# Side-chain substitutions in a nanobody against a Chitinophaga RNA recognition motif

The target is an RNA recognition motif-containing protein from Chitinophaga, and the sequence used here may be a single domain of it. The binder is a nanobody (VHH) of 114 residues.

Target sequence: MKIYVGNLHDKASEKELYNLFATFGMVLLIEIFTSGNGKSSGYGYVYMKDSNDGKSAITKLNNLNFMNQFLNIYEIE

Starting nanobody: DVQLQESGGGLVQAGGSLRLSCAASGSILSFYNMGWWRQAPGKEREFVARIHNNEDTDLADSVKGRFTISIDSAENTLALQMNRLKPEDTAVYYCFASLDRTYWGQGTQVTVSS

Computed backbone of the complex, before any changes:
């Protein structure tokens, strides 16, 4: 299951994001991307093995205050 | 800046075996998550295997029992042993390693003929 995570703080780390999602199930990969100016853009993708675990993570973590920014999280097919 | 280089790809007959290696700049033991994804022509990239914290392994259902992922600390490489290969395993195999970011190799071609 592929999950979009937006509105990440520009200092957010893949390891911290991994730890957030890992409480819901097995995380296969996380990628954080910059958008257009060479700094972290504040978005990424989380790949979870189990779709039900991924849906639970989206429900619980969407709009969570993470590093003073509210996460924007939804499923990507 | 982390650099990853895959090797060990090639052409093999169905039922055969290949061993892929991924060499990393710096210590391979420093990464918290490492593994392999693959992409066949016209298909999306798919998960193959990963090793987490240098000990916990997970494999895609399609390769369980046939593929094994391991770290060779003496050679500073990540390895993927691929046994009982099928034509469906034909793809470019990419290694990845995660630390501050996720880094990718350039890929190695594996072709399995019947």
């Amino acid at each position: 299951m592929k999950i979009y995570v937006g509105n990440l703080h520009d200092k957010a780390s893949e390891k911290e994001l991994y730890n957030l999602f890992a409480t819901f199930g097995m995380v296969l990969l996380i990628e954080i991307f910059t958008s257009g100016n060479g700094k972290s853009s504040g978005y990424g993708y989380v790949y979870m093995k189990d779709s039900n675990d991924g849906k639970s993570a989206i429900t619980k973590l969407n709009n969570l205050n993470f590093m003073n920014q509210f996460l924007n999280i939804y499923e990507i097919e | 800046d982390v650099q990853l280089q895959e090797s060990g790809g090639g052409l093999v007959q169905a039922g055969g075996s290949l061993r892929l290696s991924c060499a990393a700049s710096g210590s391979i033991l420093s990464f918290y998550n490492m593994g392999w994804w693959r992409q066949a022509p016209g298909k999306e990239r798919e998960f193959v295997a990963r090793i987490h914290n240098n000990e916990d392994t997970d494999l895609a259902d399609s390769v369980k029992g046939r593929f094994t992922i391991s770290i060779d600390s003496a050679e500073n490489t990540l390895a993927l042993q691929m046994n009982r290969l099928k034509p469906e395993d034909t793809a470019v195999y990419y290694c990845f390693a995660s630390l501050d970011r996720t880094y990718w190799g350039q890929g190695t071609q594996v072709t399995v003929s019947s």

Residues are numbered sequentially along each chain, not by an antibody numbering scheme. The site on the target spans helical residues E14, K15 and Y18, strand residues L28 to I32 and Y47, and loop residues S13, M26, V27 and K49. All structures and binding outcomes here come from computation, and none has been measured.

In the starting design, the binder's CDR1 loop lies against target K15, Y18 and L28, CDR2 against Y18 and M26, and CDR3 against E14, L29 and I30. Framework residues W37, F47 and W104 also rest on the target's strand residues. Each variant is built on the running best, initially the starting design, and compared with it. Substitutions always refer to the binder.

## Y32P+S98D

Y32P+S98D, placed in the running best, shifts predicted binding sharply for the worse. Binder Y32, in CDR1, lies against target K15 and Y18, while S98, in CDR3, only grazes target E14 and L29. The variant cannot be placed reliably on the target. Proline removes the aromatic ring and aspartate brings negative charge near E14, so either could be responsible.

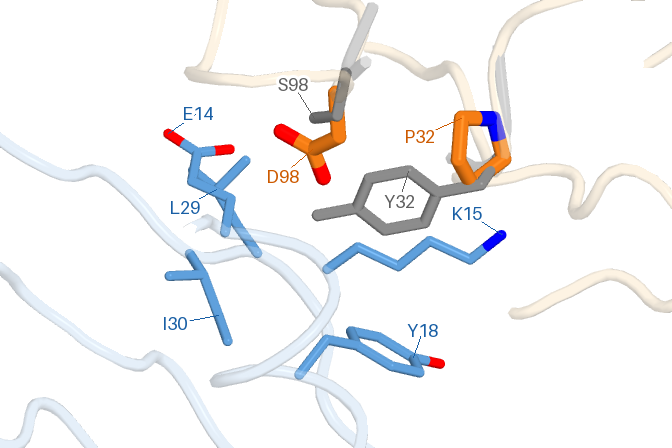
Y32P+S98D near target E14, K15, Y18 and L29, with old side chains in gray, new ones in orange and target residues in blue. These views use one predicted model apiece and draw its polar contacts as dashes; the description keeps to bonds found in a majority of the models.

## Y32F+R50Y+S98T

According to the prediction, Y32F+R50Y+S98T makes the binder much worse at holding the target, and no dependable binding geometry emerges. Phenylalanine keeps the ring at 32, and threonine adds a methyl group at 98. In CDR2, tyrosine replaces an arginine that hydrogen-bonds to target Y18 and rests on M26. The three effects cannot be separated.

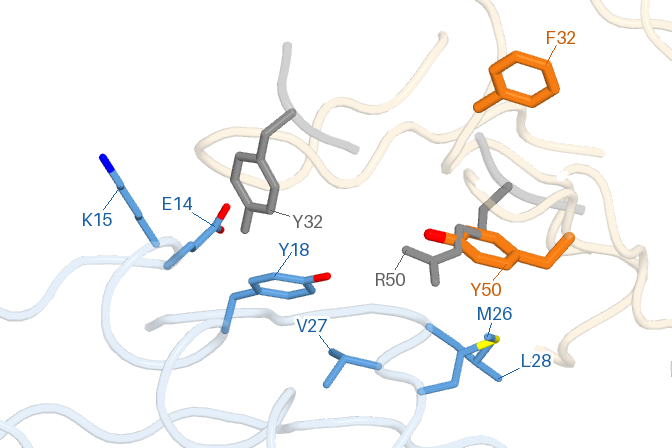
R50Y and Y32F with target K15, Y18, M26 and L28.

## N33R+D100P

Predicted affinity after N33R+D100P turns out far lower. Binder N33, in CDR1, hydrogen-bonds to the backbone of target L28, and D100, in CDR3, just reaches target E14. Arginine is much longer than asparagine, and proline restricts the loop's backbone. Either might disturb the fit, but there is no trustworthy complex to inspect.

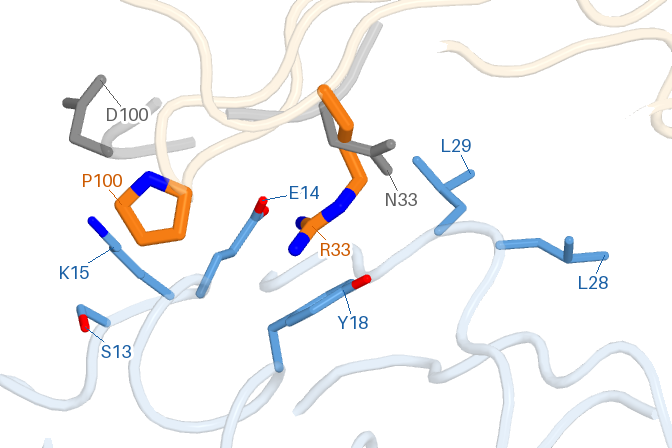
N33R+D100P with target E14, Y18, L28 and L29.

## Y32I+L59I

Modelled binding deteriorates severely after Y32I+L59I, leaving the binder's position uncertain. L59, in CDR2, has only a glancing contact with target K49, and isoleucine is a close relative. Suspicion falls more on position 32, where a short, branched side chain replaces the flat ring lying on target K15 and Y18.

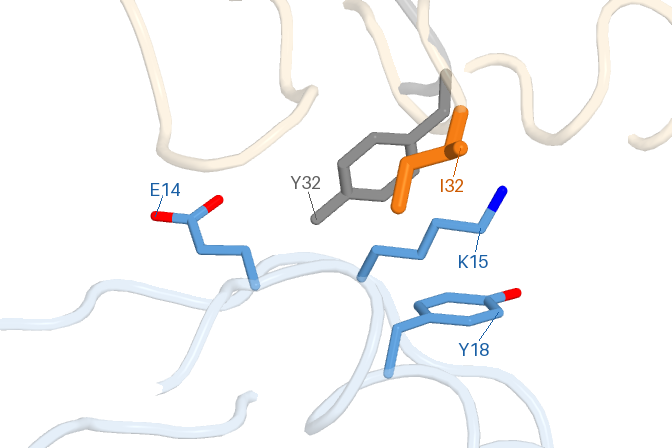
Y32I beside target E14, K15 and Y18.

## Y32V+F96S

Against the running best, Y32V+F96S is predicted to bind far worse, again without a credible placement. Two aromatic rings go at once: Y32 from the target's helix, and F96, in CDR3, from target L29. Valine and serine offer much less surface for nonpolar packing, which plausibly explains the loss.

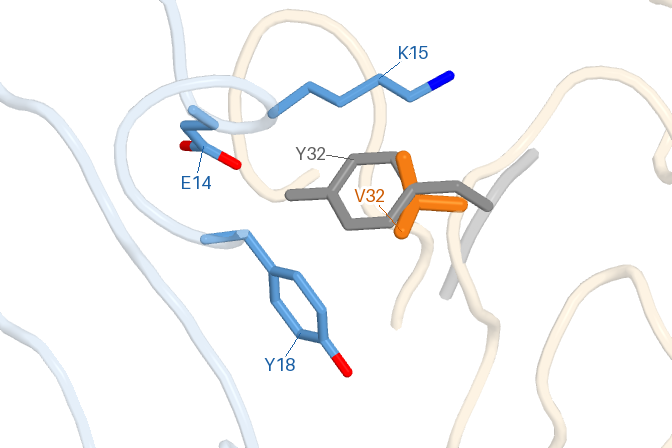
Y32V beside target E14, K15 and Y18.

## D58W+F96W+D100G

D58W+F96W+D100G moves computed binding strongly in the unfavorable direction. Tryptophans replace D58, which sits in CDR2 against target M26, and F96, against target L29. Glycine makes CDR3 more flexible beside target E14. Crowding or a looser loop could each do harm, and the model gives no reliable arrangement to distinguish them.

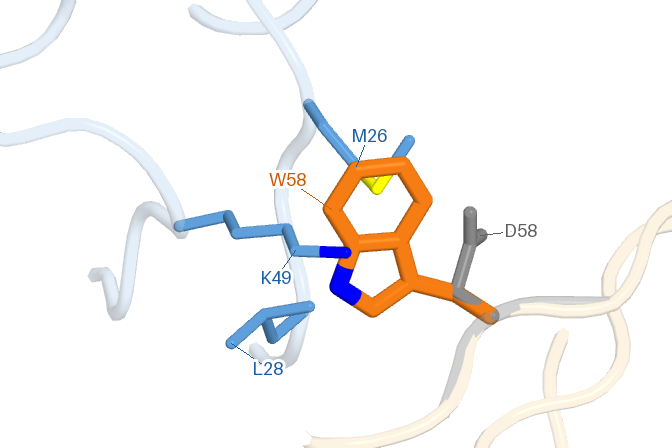
D58W with target M26, L28 and K49.

## N33L+F96T+S98R

The model makes the binder far worse at holding the target with N33L+F96T+S98R, and finds no convincing complex. Leucine cannot make the side-chain hydrogen bond from 33 to the backbone of target L28. Threonine offers target L29 less surface than phenylalanine, and arginine adds bulk and charge at 98. None can be singled out.

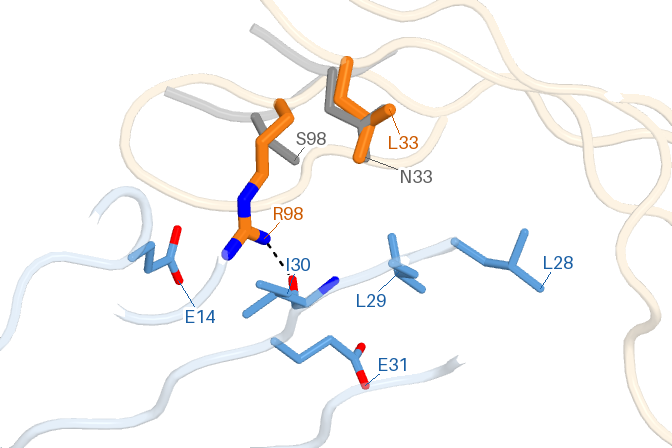
S98R and N33L with target E14, L28, L29 and I30.

## S98K

Computed affinity following S98K is far lower, and the binder no longer docks with confidence. This substitution stands alone, so the effect belongs to position 98. Serine hardly touches target E14 and L29, and lysine might seem a natural partner for the glutamate. A likely reading is that the position needs a small side chain, either for space or for the shape of CDR3.

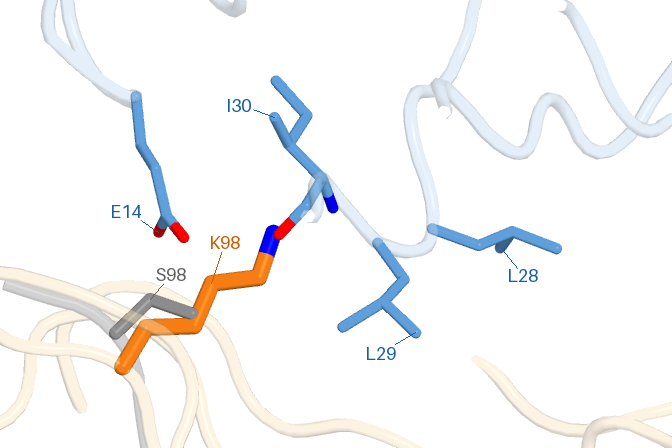
S98K with target E14, L28, L29 and I30.

## D58I

Predicted binding improves after D58I, and this variant becomes the running best. Aspartate lay against target M26, whereas isoleucine packs against both M26 and L28. A hydrocarbon side chain probably suits this nonpolar patch better than a carboxylate, which is costly to strip of water.

Neighboring binder residues also gain contacts. R50 now rests on target L28, the backbone of L59 hydrogen-bonds to target K49, and D61 forms a salt bridge with that same lysine.

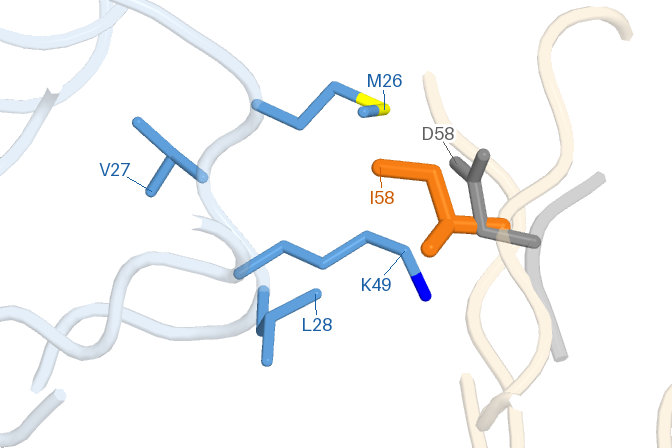
D58I with target M26, V27, L28 and K49.

## S30D+M34V+I58V

The S30D+M34V+I58V variant is judged about equal to the running best in predicted binding, and is not carried forward. CDR1 positions 30 and 34 make no consistent contact with the target before or after. The shorter valine at 58 keeps target M26 but loses L28, which suggests that the L28 contact is dispensable in this combination.

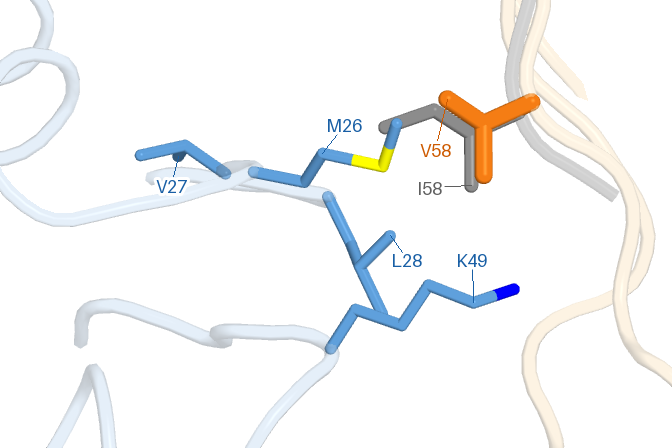
I58V with target M26, V27, L28 and K49.

## S98R

S98R, placed in the running best, shifts predicted binding heavily for the worse. The serine's light touch on target E14 and L29 gives way to a complex the model cannot place. As with lysine, a long positive side chain does poorly despite the nearby glutamate, even with I58 present.

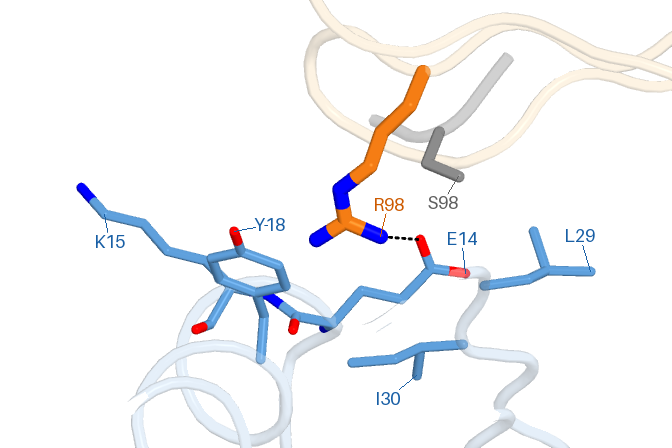
S98R with target E14, K15, Y18 and L29.

## I58Y+F96I

According to the prediction, I58Y+F96I makes the binder worse at holding the target. Tyrosine at 58 packs on target M26, L28 and K49, isoleucine at 96 still meets target L29, and binder W104 gains packing on E31. However, binder R50 loses its hydrogen bonds to target Y18 and the V27 backbone, along with its packing on L28. The larger ring at 58 may displace R50, though F96I could also contribute.

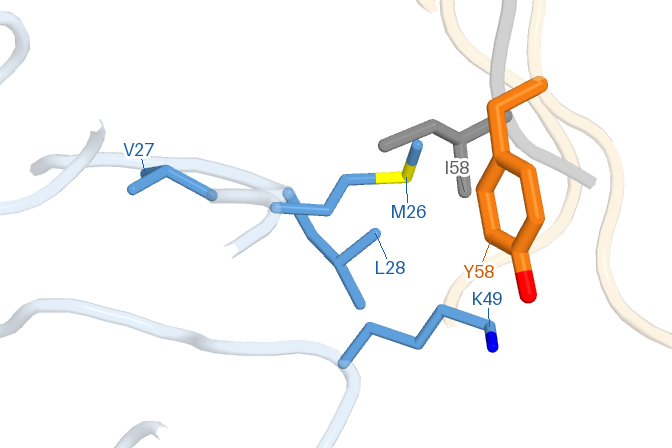
I58Y with target M26, V27, L28 and K49.

## F96H+T102N

Modelled affinity following F96H+T102N turns out much lower, with no dependable pose. Binder T102, in CDR3, hydrogen-bonds to target E14 through both backbone and side chain, bonds to the I30 backbone, and rests against E31. Asparagine is also polar but holds its bonding groups in different places. Histidine, meanwhile, puts a more polar ring against target L29. Either mismatch could matter.

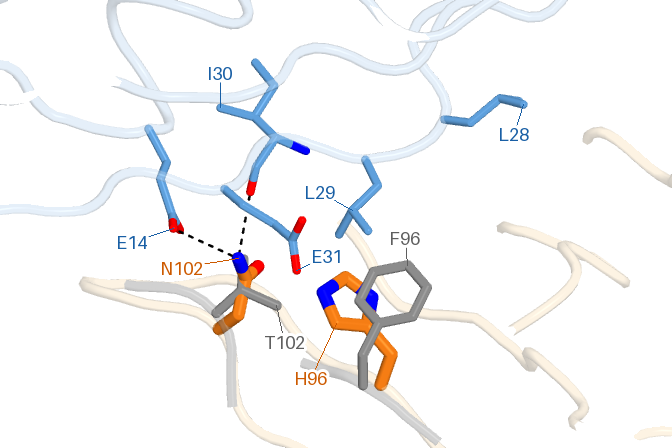
T102N and F96H with target E14, L29, I30 and E31.

## F96L+S98I

Binding after F96L+S98I is predicted to deteriorate greatly, and the binder's placement becomes unreliable. Leucine keeps position 96 nonpolar for target L29, while isoleucine enlarges position 98 near target E14 and L29. The result fits a preference for serine at 98, although the lost ring at 96 may share the blame.

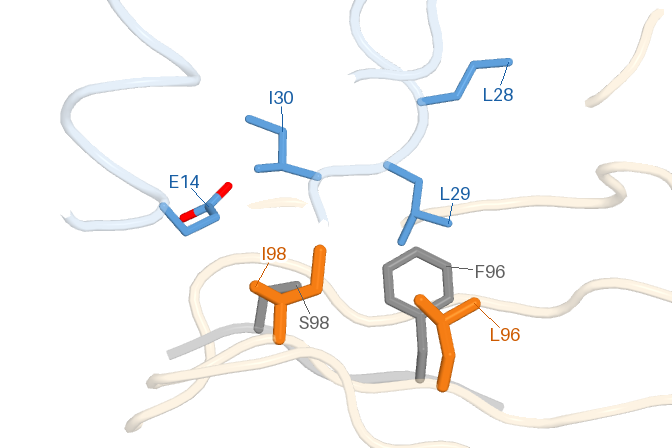
S98I and F96L with target E14, L28, L29 and I30.

## N33M+I58L+D100E

The N33M+I58L+D100E variant is predicted to bind better and takes over as the running best. Binder N33 by now only brushes target Y18 and L28, and the flexible, nonpolar methionine reaches target L29 instead. Leucine at 58 keeps M26 and L28 and adds packing on K49. Glutamate at 100 lightly touches target S13 and E14, where aspartate no longer had a regular contact.

The binder gives up the R50 hydrogen bond to Y18, the L59 backbone bond to K49 and T102 packing on E31. Added nonpolar packing may outweigh these losses, but no single substitution can take the credit.

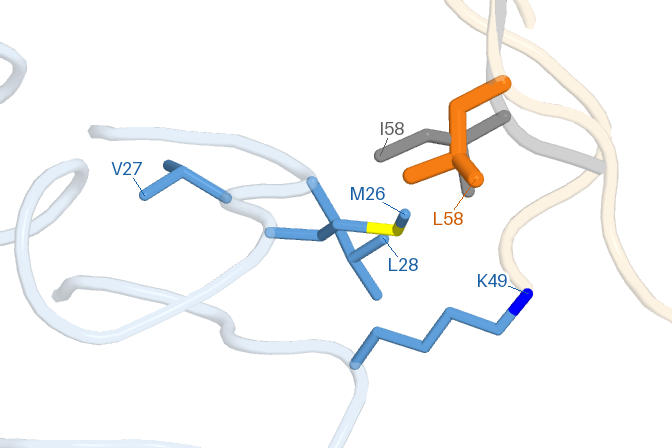
I58L with target M26, V27, L28 and K49.

## Y32N+R50L

Y32N+R50L shifts computed binding far in the unfavorable direction. In the running best, Y32 hydrogen-bonds to target E14 and lies across E14, K15 and Y18, but asparagine only skims Y18. Leucine at 50 keeps the packing on target L28 yet cannot make arginine's hydrogen bond to the V27 backbone. New hydrogen bonds to E14, from binder S98 and the E100 backbone, apparently do not compensate.

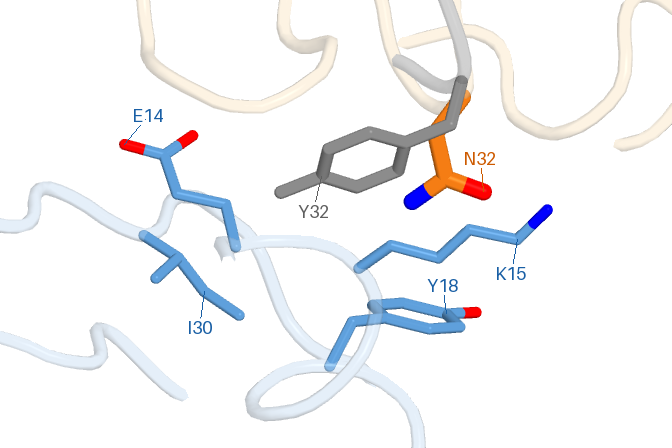
Y32N with target E14, K15, Y18 and I30.

## L59I

By the prediction, L59I leaves the binder about as good at holding the target, so leucine stays. Both side chains make only marginal contact with target K49. This tolerance suggests that Y32I was the costly half of the earlier Y32I+L59I, although the background differs.

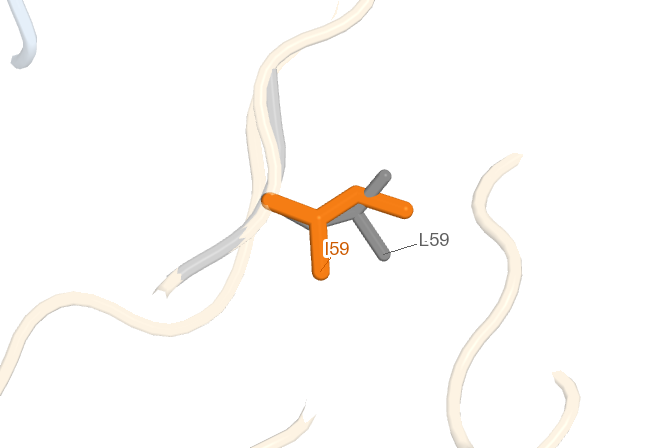
L59I, with no target residue close enough to be drawn.

## Y32F+L59P

Predicted affinity following Y32F+L59P turns out higher, making this the running best. Phenylalanine gives up the hydrogen bond to target E14 but still lies across E14, K15 and Y18, so the ring appears to matter more than the hydroxyl. Proline at 59 remains at the fringe of target K49, and binder E100 gains a backbone-to-backbone hydrogen bond with E14.

The contacts do not reveal which substitution helps. The result does suggest that the earlier Y32F+R50Y+S98T suffered from its changes at 50 or 98.

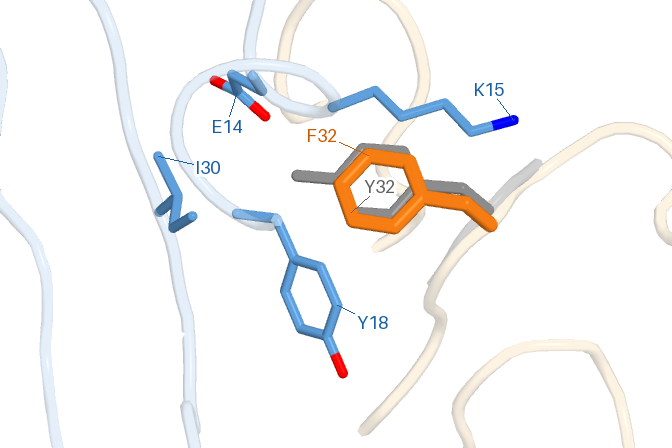
Y32F with target E14, K15, Y18 and I30.

## F32R+P59Q+E100H

Modelled binding deteriorates steeply after F32R+P59Q+E100H. Arginine at 32 forms a salt bridge with target E14 and packs on E14 and K15, but leaves Y18. Glutamine at 59 stays peripheral to target K49. Histidine at 100 loses the backbone bond to E14 and only grazes target I32, while binder T102 loses its hydrogen bonds to E14 as well. The salt bridge seems a poor exchange for the ring packing and CDR3's grip on E14.

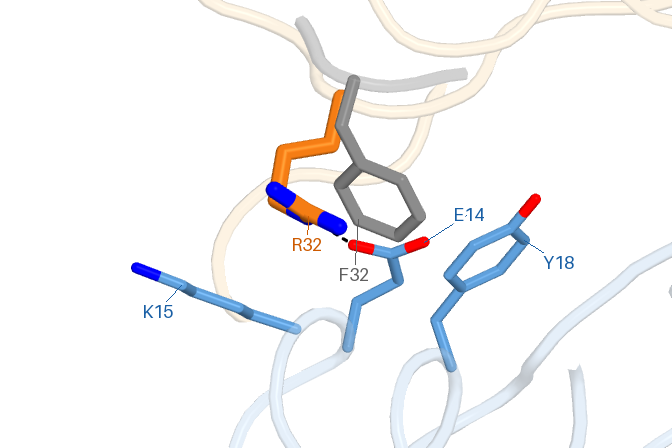
F32R with target E14, K15 and Y18.

## What the predictions favor at this site

The best design overall carries Y32F+N33M+D58L+L59P+D100E. It is predicted to bind far better than the starting design, and its interface is modelled with confidence.

Final nanobody: DVQLQESGGGLVQAGGSLRLSCAASGSILSFFMMGWWRQAPGKEREFVARIHNNEDTLPADSVKGRFTISIDSAENTLALQMNRLKPEDTAVYYCFASLERTYWGQGTQVTVSS

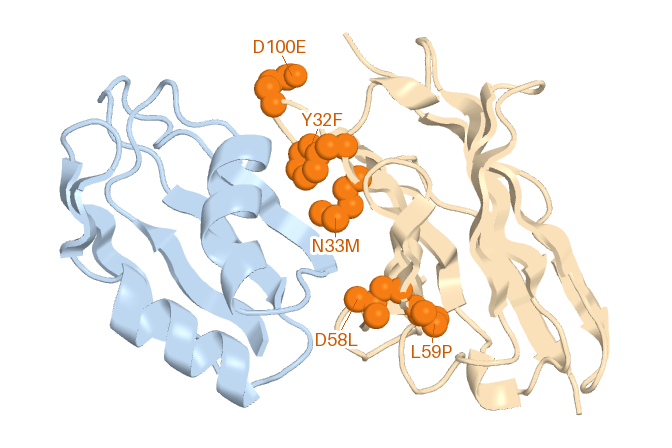
The whole final complex, with the target in pale blue, the binder in pale orange and side chains that differ from the start as orange spheres.

On the target's helix, the predictions favor phenylalanine or tyrosine at binder position 32, lying across E14, K15 and Y18, with binder H52 also engaging Y18. Against target M26, they favor a medium-sized aliphatic residue at 58, such as leucine or isoleucine. Target L29 is met by nonpolar binder side chains M33, W37, F96 and W104, and target L28 by F47 and R50.

Polar contacts surround this packing. Binder R50 bonds to the target's V27 backbone, T102 to E14 and the I30 backbone, and the E100 backbone to that of E14. In the framework, D61 pairs with target K49, while R45 pairs with E31 and hydrogen-bonds to Y47. The framework residues and H52 are never varied, so their importance is inferred from contacts alone.

The clearest thing to avoid is a long, positive side chain at 98, and every replacement tried there fares badly, so the predictions favor keeping serine. They also disfavor non-aromatic residues at 32, large aromatics at 58, and replacing R50, F96 or T102, though that evidence comes from combined substitutions. Positions 30, 34 and 59 appear to leave more freedom.